How does a small protein hold on to a surface that is largely greasy, with charged and polar groups scattered among the hydrocarbon? That is the problem at this mostly helical site on PadR, a PadR family transcriptional regulator from Pseudonocardiaceae. Nonpolar side chains must fit without crowding, and polar ones need partners or access to water.

The target sequence: MTDGAVRHRGGDFCHPRGLLDACLLLLMRERPAHGYELRSRLARLGLTEQAPGSIYRALRRLHADGLARASWQHSACTGPDRRVYAITPEGEEALELTRAAAVDLVHTLDTFLAEYHRVSSAVPEQGRSMGAGALTGAREPS

The starting design, a 67-residue minibinder: PESSGEDSELLREAIEFLSEILFILKLIMILLSMMSDNSSEVRELIRKVERVTRALKREKQSLKAAQ

Structure prediction before any mutation:
Amino acid sequence: MTDGAVRHRGGDFCHPRGLLDACLLLLMRERPAHGYELRSRLARLGLTEQAPGSIYRALRRLHADGLARASWQHSACTGPDRRVYAITPEGEEALELTRAAAVDLVHTLDTFLAEYHRVSSAVPEQGRSMGAGALTGAREPS
Amino acid sequence: PESSGEDSELLREAIEFLSEILFILKLIMILLSMMSDNSSEVRELIRKVERVTRALKREKQSLKAAQ
Repeated sequence: MTDGAVRHRGGDFCHPRGLLDACLLLLMRERPAHGYELRSRLARLGLTEQAPGSIYRALRRLHADGLARASWQHSACTGPDRRVYAITPEGEEALELTRAAAVDLVHTLDTFLAEYHRVSSAVPEQGRSMGAGALTGAREPS
Repeated sequence: PESSGEDSELLREAIEFLSEILFILKLIMILLSMMSDNSSEVRELIRKVERVTRALKREKQSLKAAQ
């Protein structure tokens, strides 16, 4: 079984790489931008652990897959940071698929946690750990 | 704290698994926060992500304490 992810076709939309791609696509949709700006915007949103190279690799992959288009500023020096990335119609579709899959994953995890708590409460002596849900510590003879 | 090699490996694997899920949830939170439409649906999803994240962080901490 999946590890809480909804089954996917044609790609791993709930894998961390797919979610990173979706974040980049959404930022490009908001405003086309250079790679360095996209990295800075992700960092301000709290994604600070990504190695700089991984973001540039994701951008090249999005371009190669036709999900983003890249153009050079004609008056700027050449280099990887001089490309302006913008979302394509194919990228818009991929973004929506990933967003929907992310929503489904959240619902699945929420359901799993509710079931986990129910099962943990139903086994009071044997299999129950000193779970995080032990509110009172009052002993309950069950 | 005495454990067999098998128990120690199982705890480490569980901690790594929870860490990956927590990273995925962080990415989902970033994705949801970039949706600026303020819909009640988006806010509800953010609440669910926060609840799930807290529960998994507590479980991860409990496993680390057992090491």

All structures and outcomes here are computed predictions, judged at the binding interface, and none is measured. Each mutant is built on and compared with the baseline, the best design so far. Edited residues always belong to the binder.

## Mutant 1

Q: What happens with leucine in place of Phe17 and arginine in place of Glu59?

A: The modelled interface holds level, and the baseline stays. Position 17, in the first helix, has no steady target contact either way. In the second helix, Glu59 only grazes the target's Tyr116, and arginine finds no lasting partner. The pose shifts, trading some contacts for others.

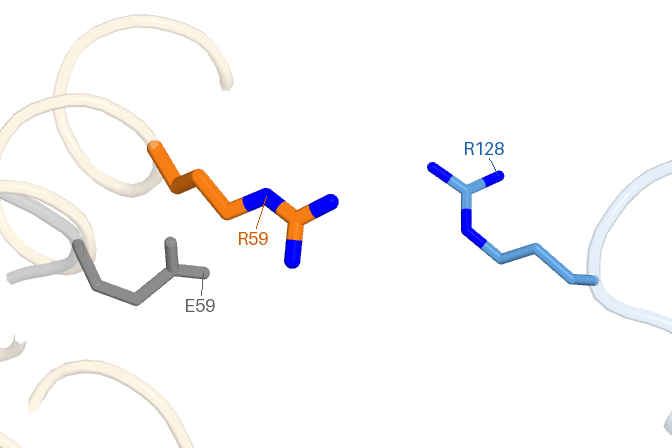
Arginine in place of Glu59 with the target's Arg128, the old binder laid onto the new pose; in close-ups, old side chains are gray, new ones orange and target residues blue. In every panel, a dashed line is a polar contact in that particular model; the discussion ignores those that don't recur across predictions.

## Mutant 2

Q: What about phenylalanine in place of Ile28 and leucine in place of Arg51?

A: The modelled interface deteriorates, and the mutant cannot be placed reliably. In the baseline, Ile28 nestles among the target's Leu19, Ala102, Leu105 and Val106, while Arg51 forms a salt bridge with its Asp110. A ring may crowd that hollow, and leucine cannot pair with a charge, so either edit could be responsible.

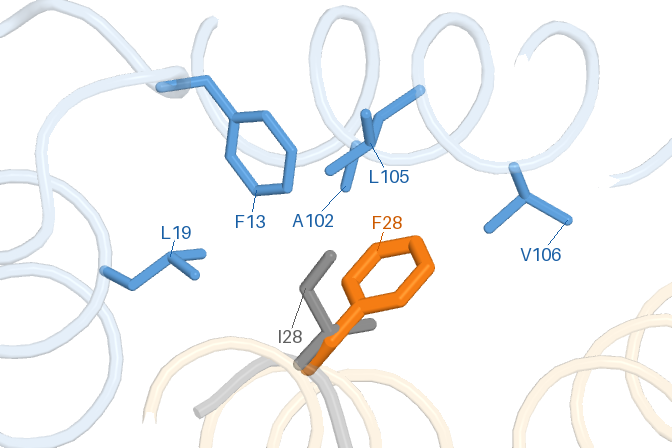
Phenylalanine in place of Ile28, with the target's Leu19, Ala102, Leu105 and Val106.

## Mutant 3

Q: What follows from tryptophan in place of both Ile28 and Ile30, with phenylalanine in place of Val52?

A: The modelled interface deteriorates sharply, leaving no trustworthy pose. All three original residues touch the target: Ile28 in its hollow, Ile30 against the target's Cys23, Leu45 and Leu47, and Val52 against its Leu109, Asp110 and Leu113. Together, the large rings probably need more room than exists.

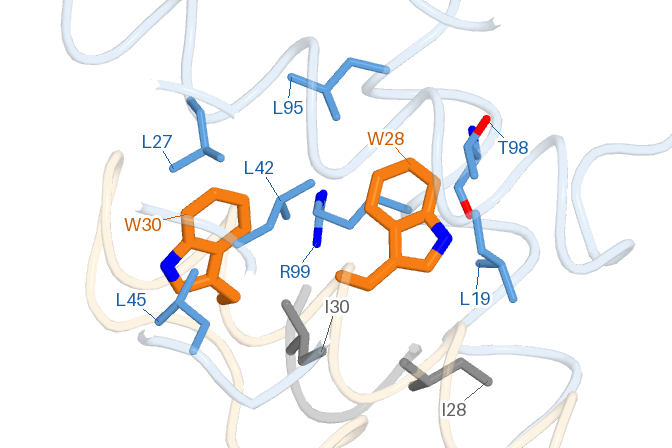
Tryptophan in place of Ile28 and Ile30, laid onto the earlier pose, with target residues including Leu19, Leu45 and Arg99.

## Mutant 4

Q: How does the design fare with leucine in place of both Lys26 and Val52?

A: The modelled interface deteriorates severely, again with an uncertain pose. Lys26 donates a hydrogen bond to the backbone of Gly46 in a target loop, which leucine's side chain cannot do. That loss is a plausible cause, though the extra bulk at 52 is not tested separately.

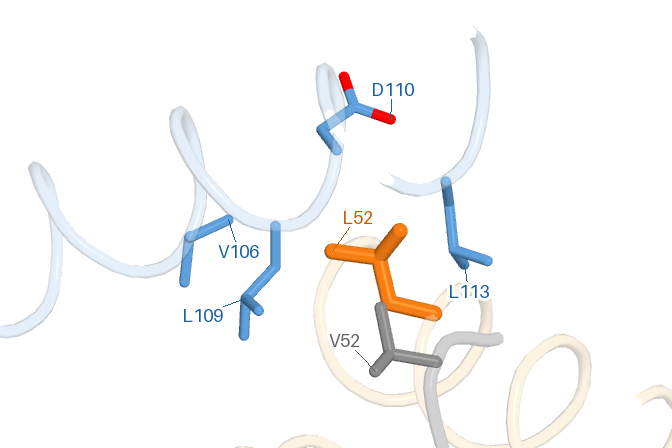
Leucine in place of Val52, with the target's Val106, Leu109, Asp110 and Leu113.

## Mutant 5

Q: What comes of phenylalanine in place of Leu27, valine in place of Ile28 and phenylalanine in place of Leu56?

A: The modelled interface improves, and this becomes the baseline. Leu27 meets the target's Pro16, Leu19 and Leu47; the ring gives up Pro16 but adds Leu20 and Cys23. The smaller Val28 keeps only the target's Ala102. Where Leu56 brushes the target's Leu113, Phe56 rests against both it and Leu109. The rings plausibly cover more nonpolar surface, but the three edits share the credit.

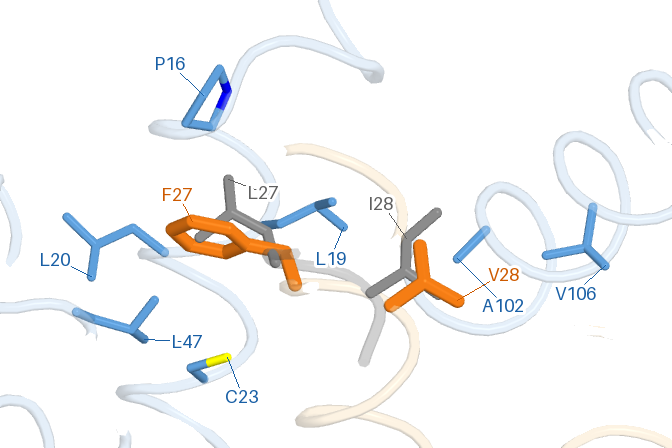
Phenylalanine in place of Leu27 and valine in place of Ile28, with target residues including Leu19, Leu20, Cys23 and Ala102.

## Mutant 6

Q: What does threonine in place of Val42 do?

A: It improves the modelled interface and is carried forward. Threonine resembles valine in shape, with a hydroxyl replacing a methyl group. Neither steadily touches the target from this spot in the second helix, so contacts do not explain the gain.

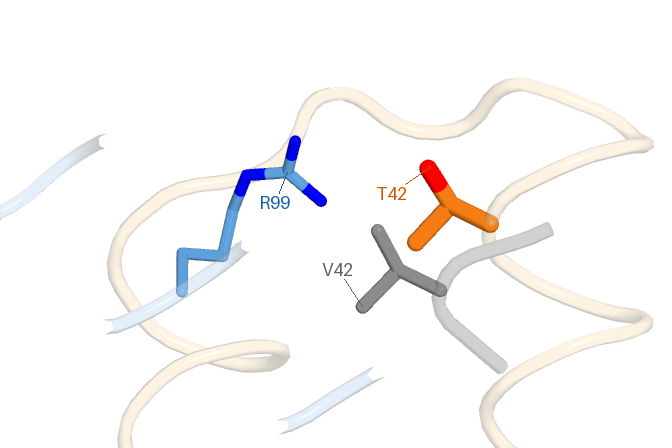
Threonine in place of Val42, with the target's Arg99.

## Mutant 7

Q: And threonine in place of Ile24, with valine in place of Ile30?

A: The modelled interface improves, and both edits join the baseline. Ile24 presses on the target's Cys14, Leu19 and Leu105, which threonine merely skims. Val30 keeps the target's Leu47 but lets go of its Leu45. Nearby, the binder's Phe23 gains the target's Pro16, and Val28 gains its Leu19. Smaller side chains may let the first helix settle more comfortably.

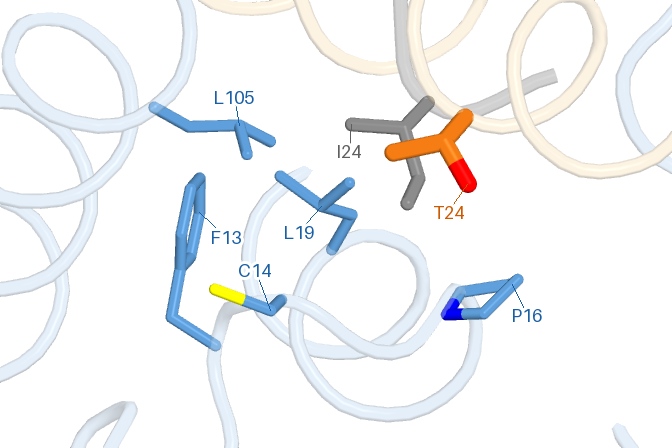
Threonine in place of Ile24, with the target's Cys14, Pro16, Leu19 and Leu105.

## Mutant 8

Q: What results from tyrosine in place of Leu45 and methionine in place of Phe56?

A: A large deterioration of the modelled interface results. Tyrosine touches the target's Val103 just as leucine does. Phe56 spans the target's Leu109, Phe112 and Leu113, whereas flexible methionine reaches only Leu113. The binder's Lys26 also loses its hydrogen bond. Thinner packing at 56 may matter, though tyrosine's bulk could contribute.

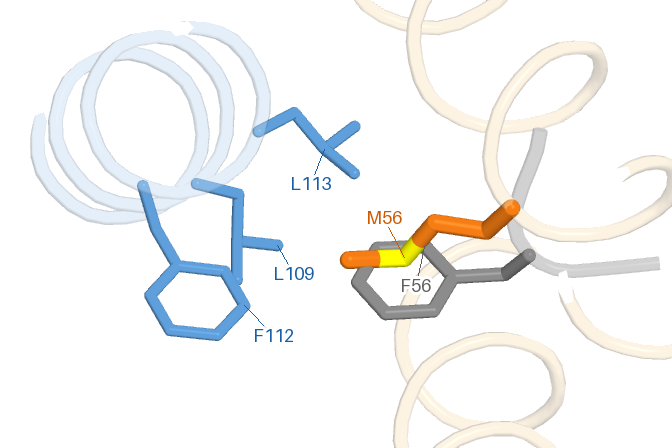
Methionine in place of Phe56, with the target's Leu109, Phe112 and Leu113.

## Mutant 9

Q: What about valine in place of Thr24, phenylalanine in place of Lys26 and valine in place of Glu59?

A: The modelled interface deteriorates greatly. Position 24 remains in faint contact. Phe26 lies against the target's Gly46 and Leu47 without lysine's hydrogen bond. Glu59 hydrogen-bonds to the target's Tyr116 in this baseline, but valine has no steady partner. Losing these polar links together may explain the drop.

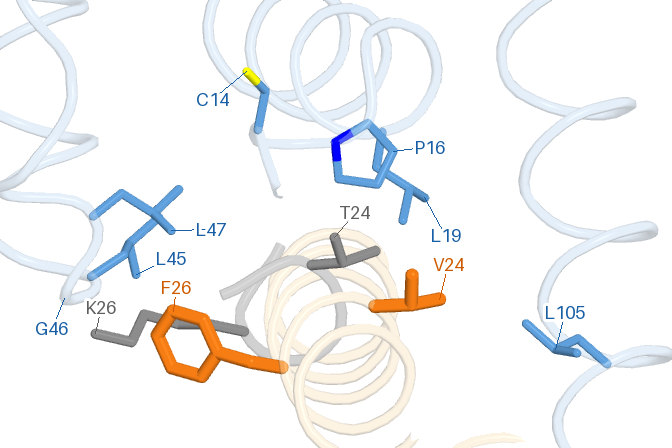
Phenylalanine in place of Lys26 and valine in place of Thr24, with target residues including Pro16, Leu19, Gly46 and Leu47.

## Mutant 10

Q: What happens with valine in place of Leu45 and arginine in place of Glu59?

A: The modelled interface is about as good as before, so the baseline stands. Valine still reaches the target's Val103. Arginine loses the hydrogen bond to the target's Tyr116 and hardly touches it, suggesting that this bond is dispensable.

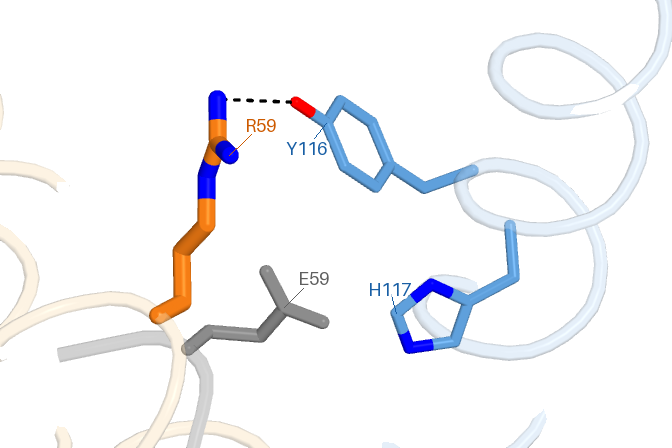
Arginine in place of Glu59, with the target's Tyr116 and His117.

## Mutant 11

Q: How about tryptophan in place of Lys26 and histidine in place of Lys48?

A: Here the modelled interface deteriorates steeply. Trp26 keeps the target's Leu47 but not the bond to its Gly46. Lys48 lies along the target's Val106, hydrogen-bonds to its His107 and forms a salt bridge with its Asp110. Histidine, shorter and usually uncharged, only rests against Asp110. Either lysine's reach and charge could be what is missed.

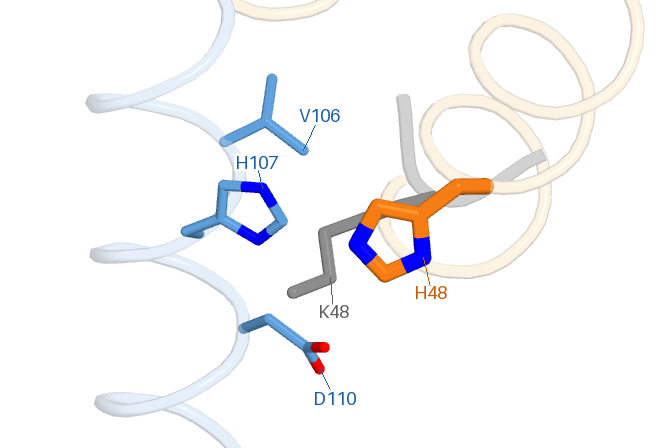
Histidine in place of Lys48, with the target's Val106, His107 and Asp110.

## Mutant 12

Q: What does alanine in place of Val49 do?

A: It leaves the modelled interface essentially unchanged and is not kept. Alanine still meets the target's Val106, and the binder's Leu45 now touches that residue too, perhaps making up for the lost bulk.

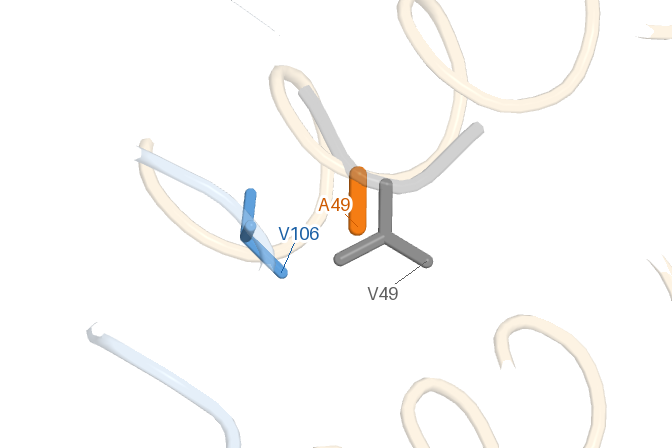
Alanine in place of Val49, with the target's Val106.

## Mutant 13

Q: What follows from tryptophan in place of Phe23 and isoleucine in place of Thr24?

A: The modelled interface stays about even, and neither edit is kept. Phe23 touches the target's Pro16, Leu47 and Gln50; tryptophan exchanges Pro16 for Glu49. Ile24 sits more firmly than threonine on the target's Pro16 and Leu19, so the changes may offset each other.

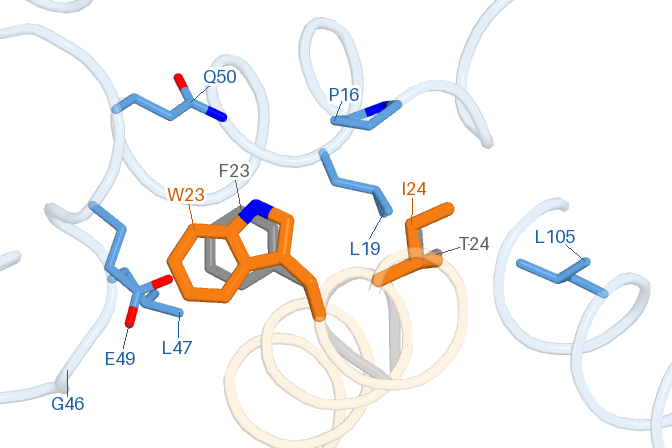
Tryptophan in place of Phe23 and isoleucine in place of Thr24, with target residues including Pro16, Leu19, Leu47 and Glu49.

## Mutant 14

Q: What comes of phenylalanine in place of Ile21, arginine in place of Lys26 and glutamine in place of Leu32?

A: The modelled interface deteriorates heavily. Ile21 only brushes the target's Leu109, while phenylalanine leans on it and Leu105. Arg26 keeps the positive charge but not the hydrogen bond to the target's Gly46. Gln32 loses leucine's faint contact with the target's Arg99 and Val103. The pose shifts, possibly pushed by the new ring or freed by the missing bond.

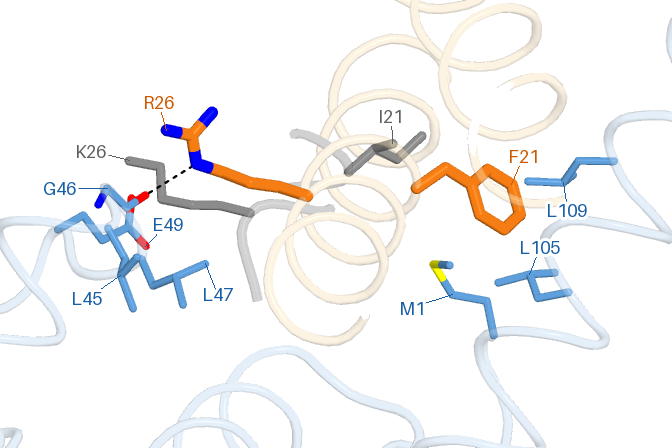
Arginine in place of Lys26 and phenylalanine in place of Ile21, with target residues including Gly46, Leu47, Leu105 and Leu109.

## Mutant 15

Q: And glutamate in place of Asn38?

A: The modelled interface is much the same, as is expected of a loop position where neither residue steadily touches the target. The baseline keeps asparagine.

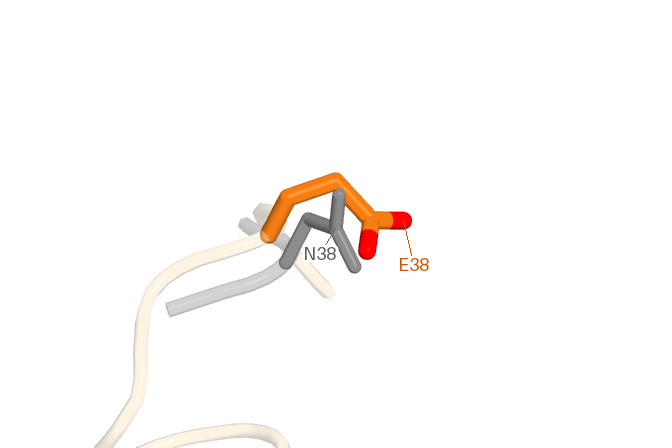
Glutamate in place of Asn38, with no target residue close enough to draw.

## Mutant 16

Q: What happens with alanine in place of Val49 and leucine in place of Val52?

A: The modelled interface neither improves nor deteriorates appreciably, and the baseline remains. Ala49 loosens its hold on the target's Val106. Leu52 adds that residue and Leu109 to valine's target partners, Asp110 and Leu113. Leucine thus fits here, at least beside alanine, hinting that mutant 4 suffers more from losing Lys26.

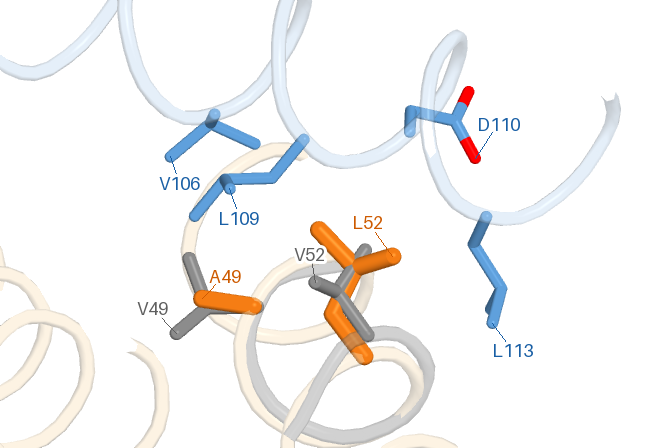
Leucine in place of Val52 and alanine in place of Val49, with the target's Val106, Leu109, Asp110 and Leu113.

## Mutant 17

Q: What does glutamate in place of Ala55 do?

A: The modelled interface holds steady, so alanine stays. Glutamate keeps the contact with the target's Leu113 and adds a hydrogen bond to its His117. Such a bond may gain little over bonding to water.

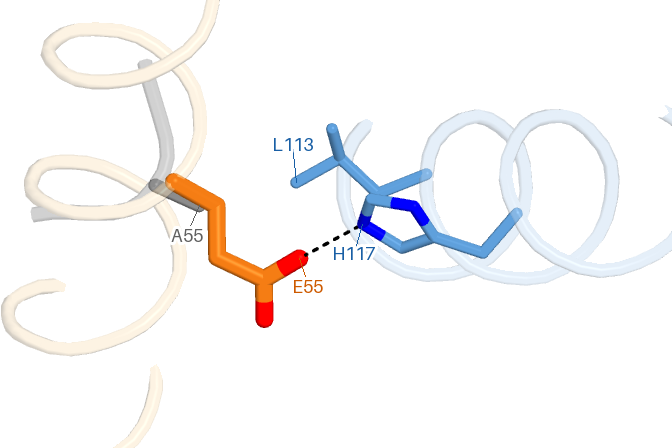
Glutamate in place of Ala55, with the target's Leu113 and His117.

## Mutant 18

Q: What about alanine in place of Val30 and leucine in place of Met34?

A: The modelled interface deteriorates. Val30 sits against the target's Leu47, which alanine only grazes. Leu34 keeps methionine's target partners, Leu26 and Leu27, but the binder's Leu31 and Met35 lose the target's Thr98 and Leu95, respectively. Alanine may be too small, or branched leucine may disturb its neighbours.

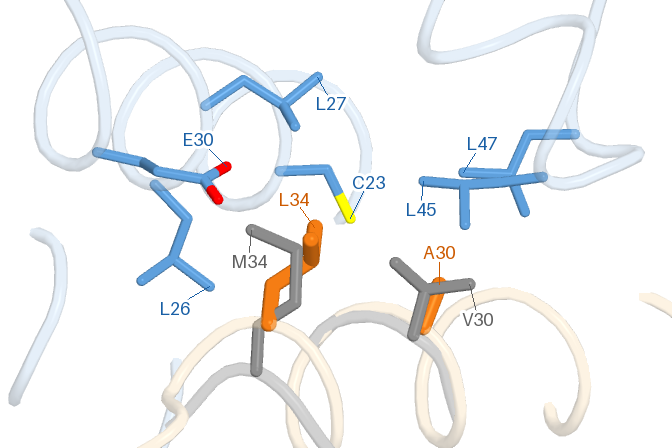
Leucine in place of Met34 and alanine in place of Val30, with target residues including Cys23, Leu26, Leu27 and Leu47.

## What the target wants

The best design is mutant 7, whose modelled interface improves greatly on the start and is confidently predicted. It carries Thr24, Phe27, Val28, Val30, Thr42 and Phe56.

Its sequence: PESSGEDSELLREAIEFLSEILFTLKFVMVLLSMMSDNSSETRELIRKVERVTRAFKREKQSLKAAQ

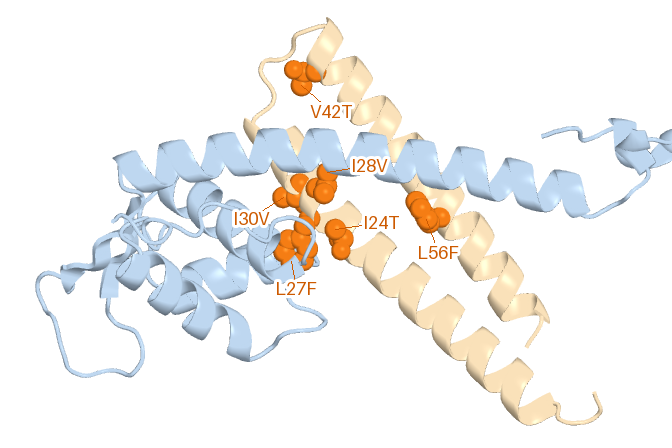
The whole final complex, target pale blue and binder pale orange, with side chains that differ from the start as orange spheres.

The predictions favor a nonpolar face with carefully placed bulk. On the binder's first helix, that means phenylalanine at 27 against the target's Leu19, Leu20 and Leu47, an aromatic ring at 23, and modest valines at 28 and 30. The binder's Leu31, Met34 and Met35 cover the area around the target's Leu26. On the second helix, small to medium aliphatic residues suit 45, 49 and 52, and phenylalanine at 56 covers the target's Leu109, Phe112 and Leu113. Threonine is favored at 42 for reasons unknown.

The predictions also favor keeping the binder's Lys26 for the target's Gly46 backbone, and Lys48 for its His107 and Asp110. Every mutant replacing either lysine deteriorates sharply, though always alongside other edits. Changes at 38, 55 and 59 can be tolerated but bring no predicted gain.

Edits to avoid, with the same caution about combined changes, include large rings at 28, 30 or 45, alanine at 30, methionine at 56, and leucine in place of the salt-bridging Arg51.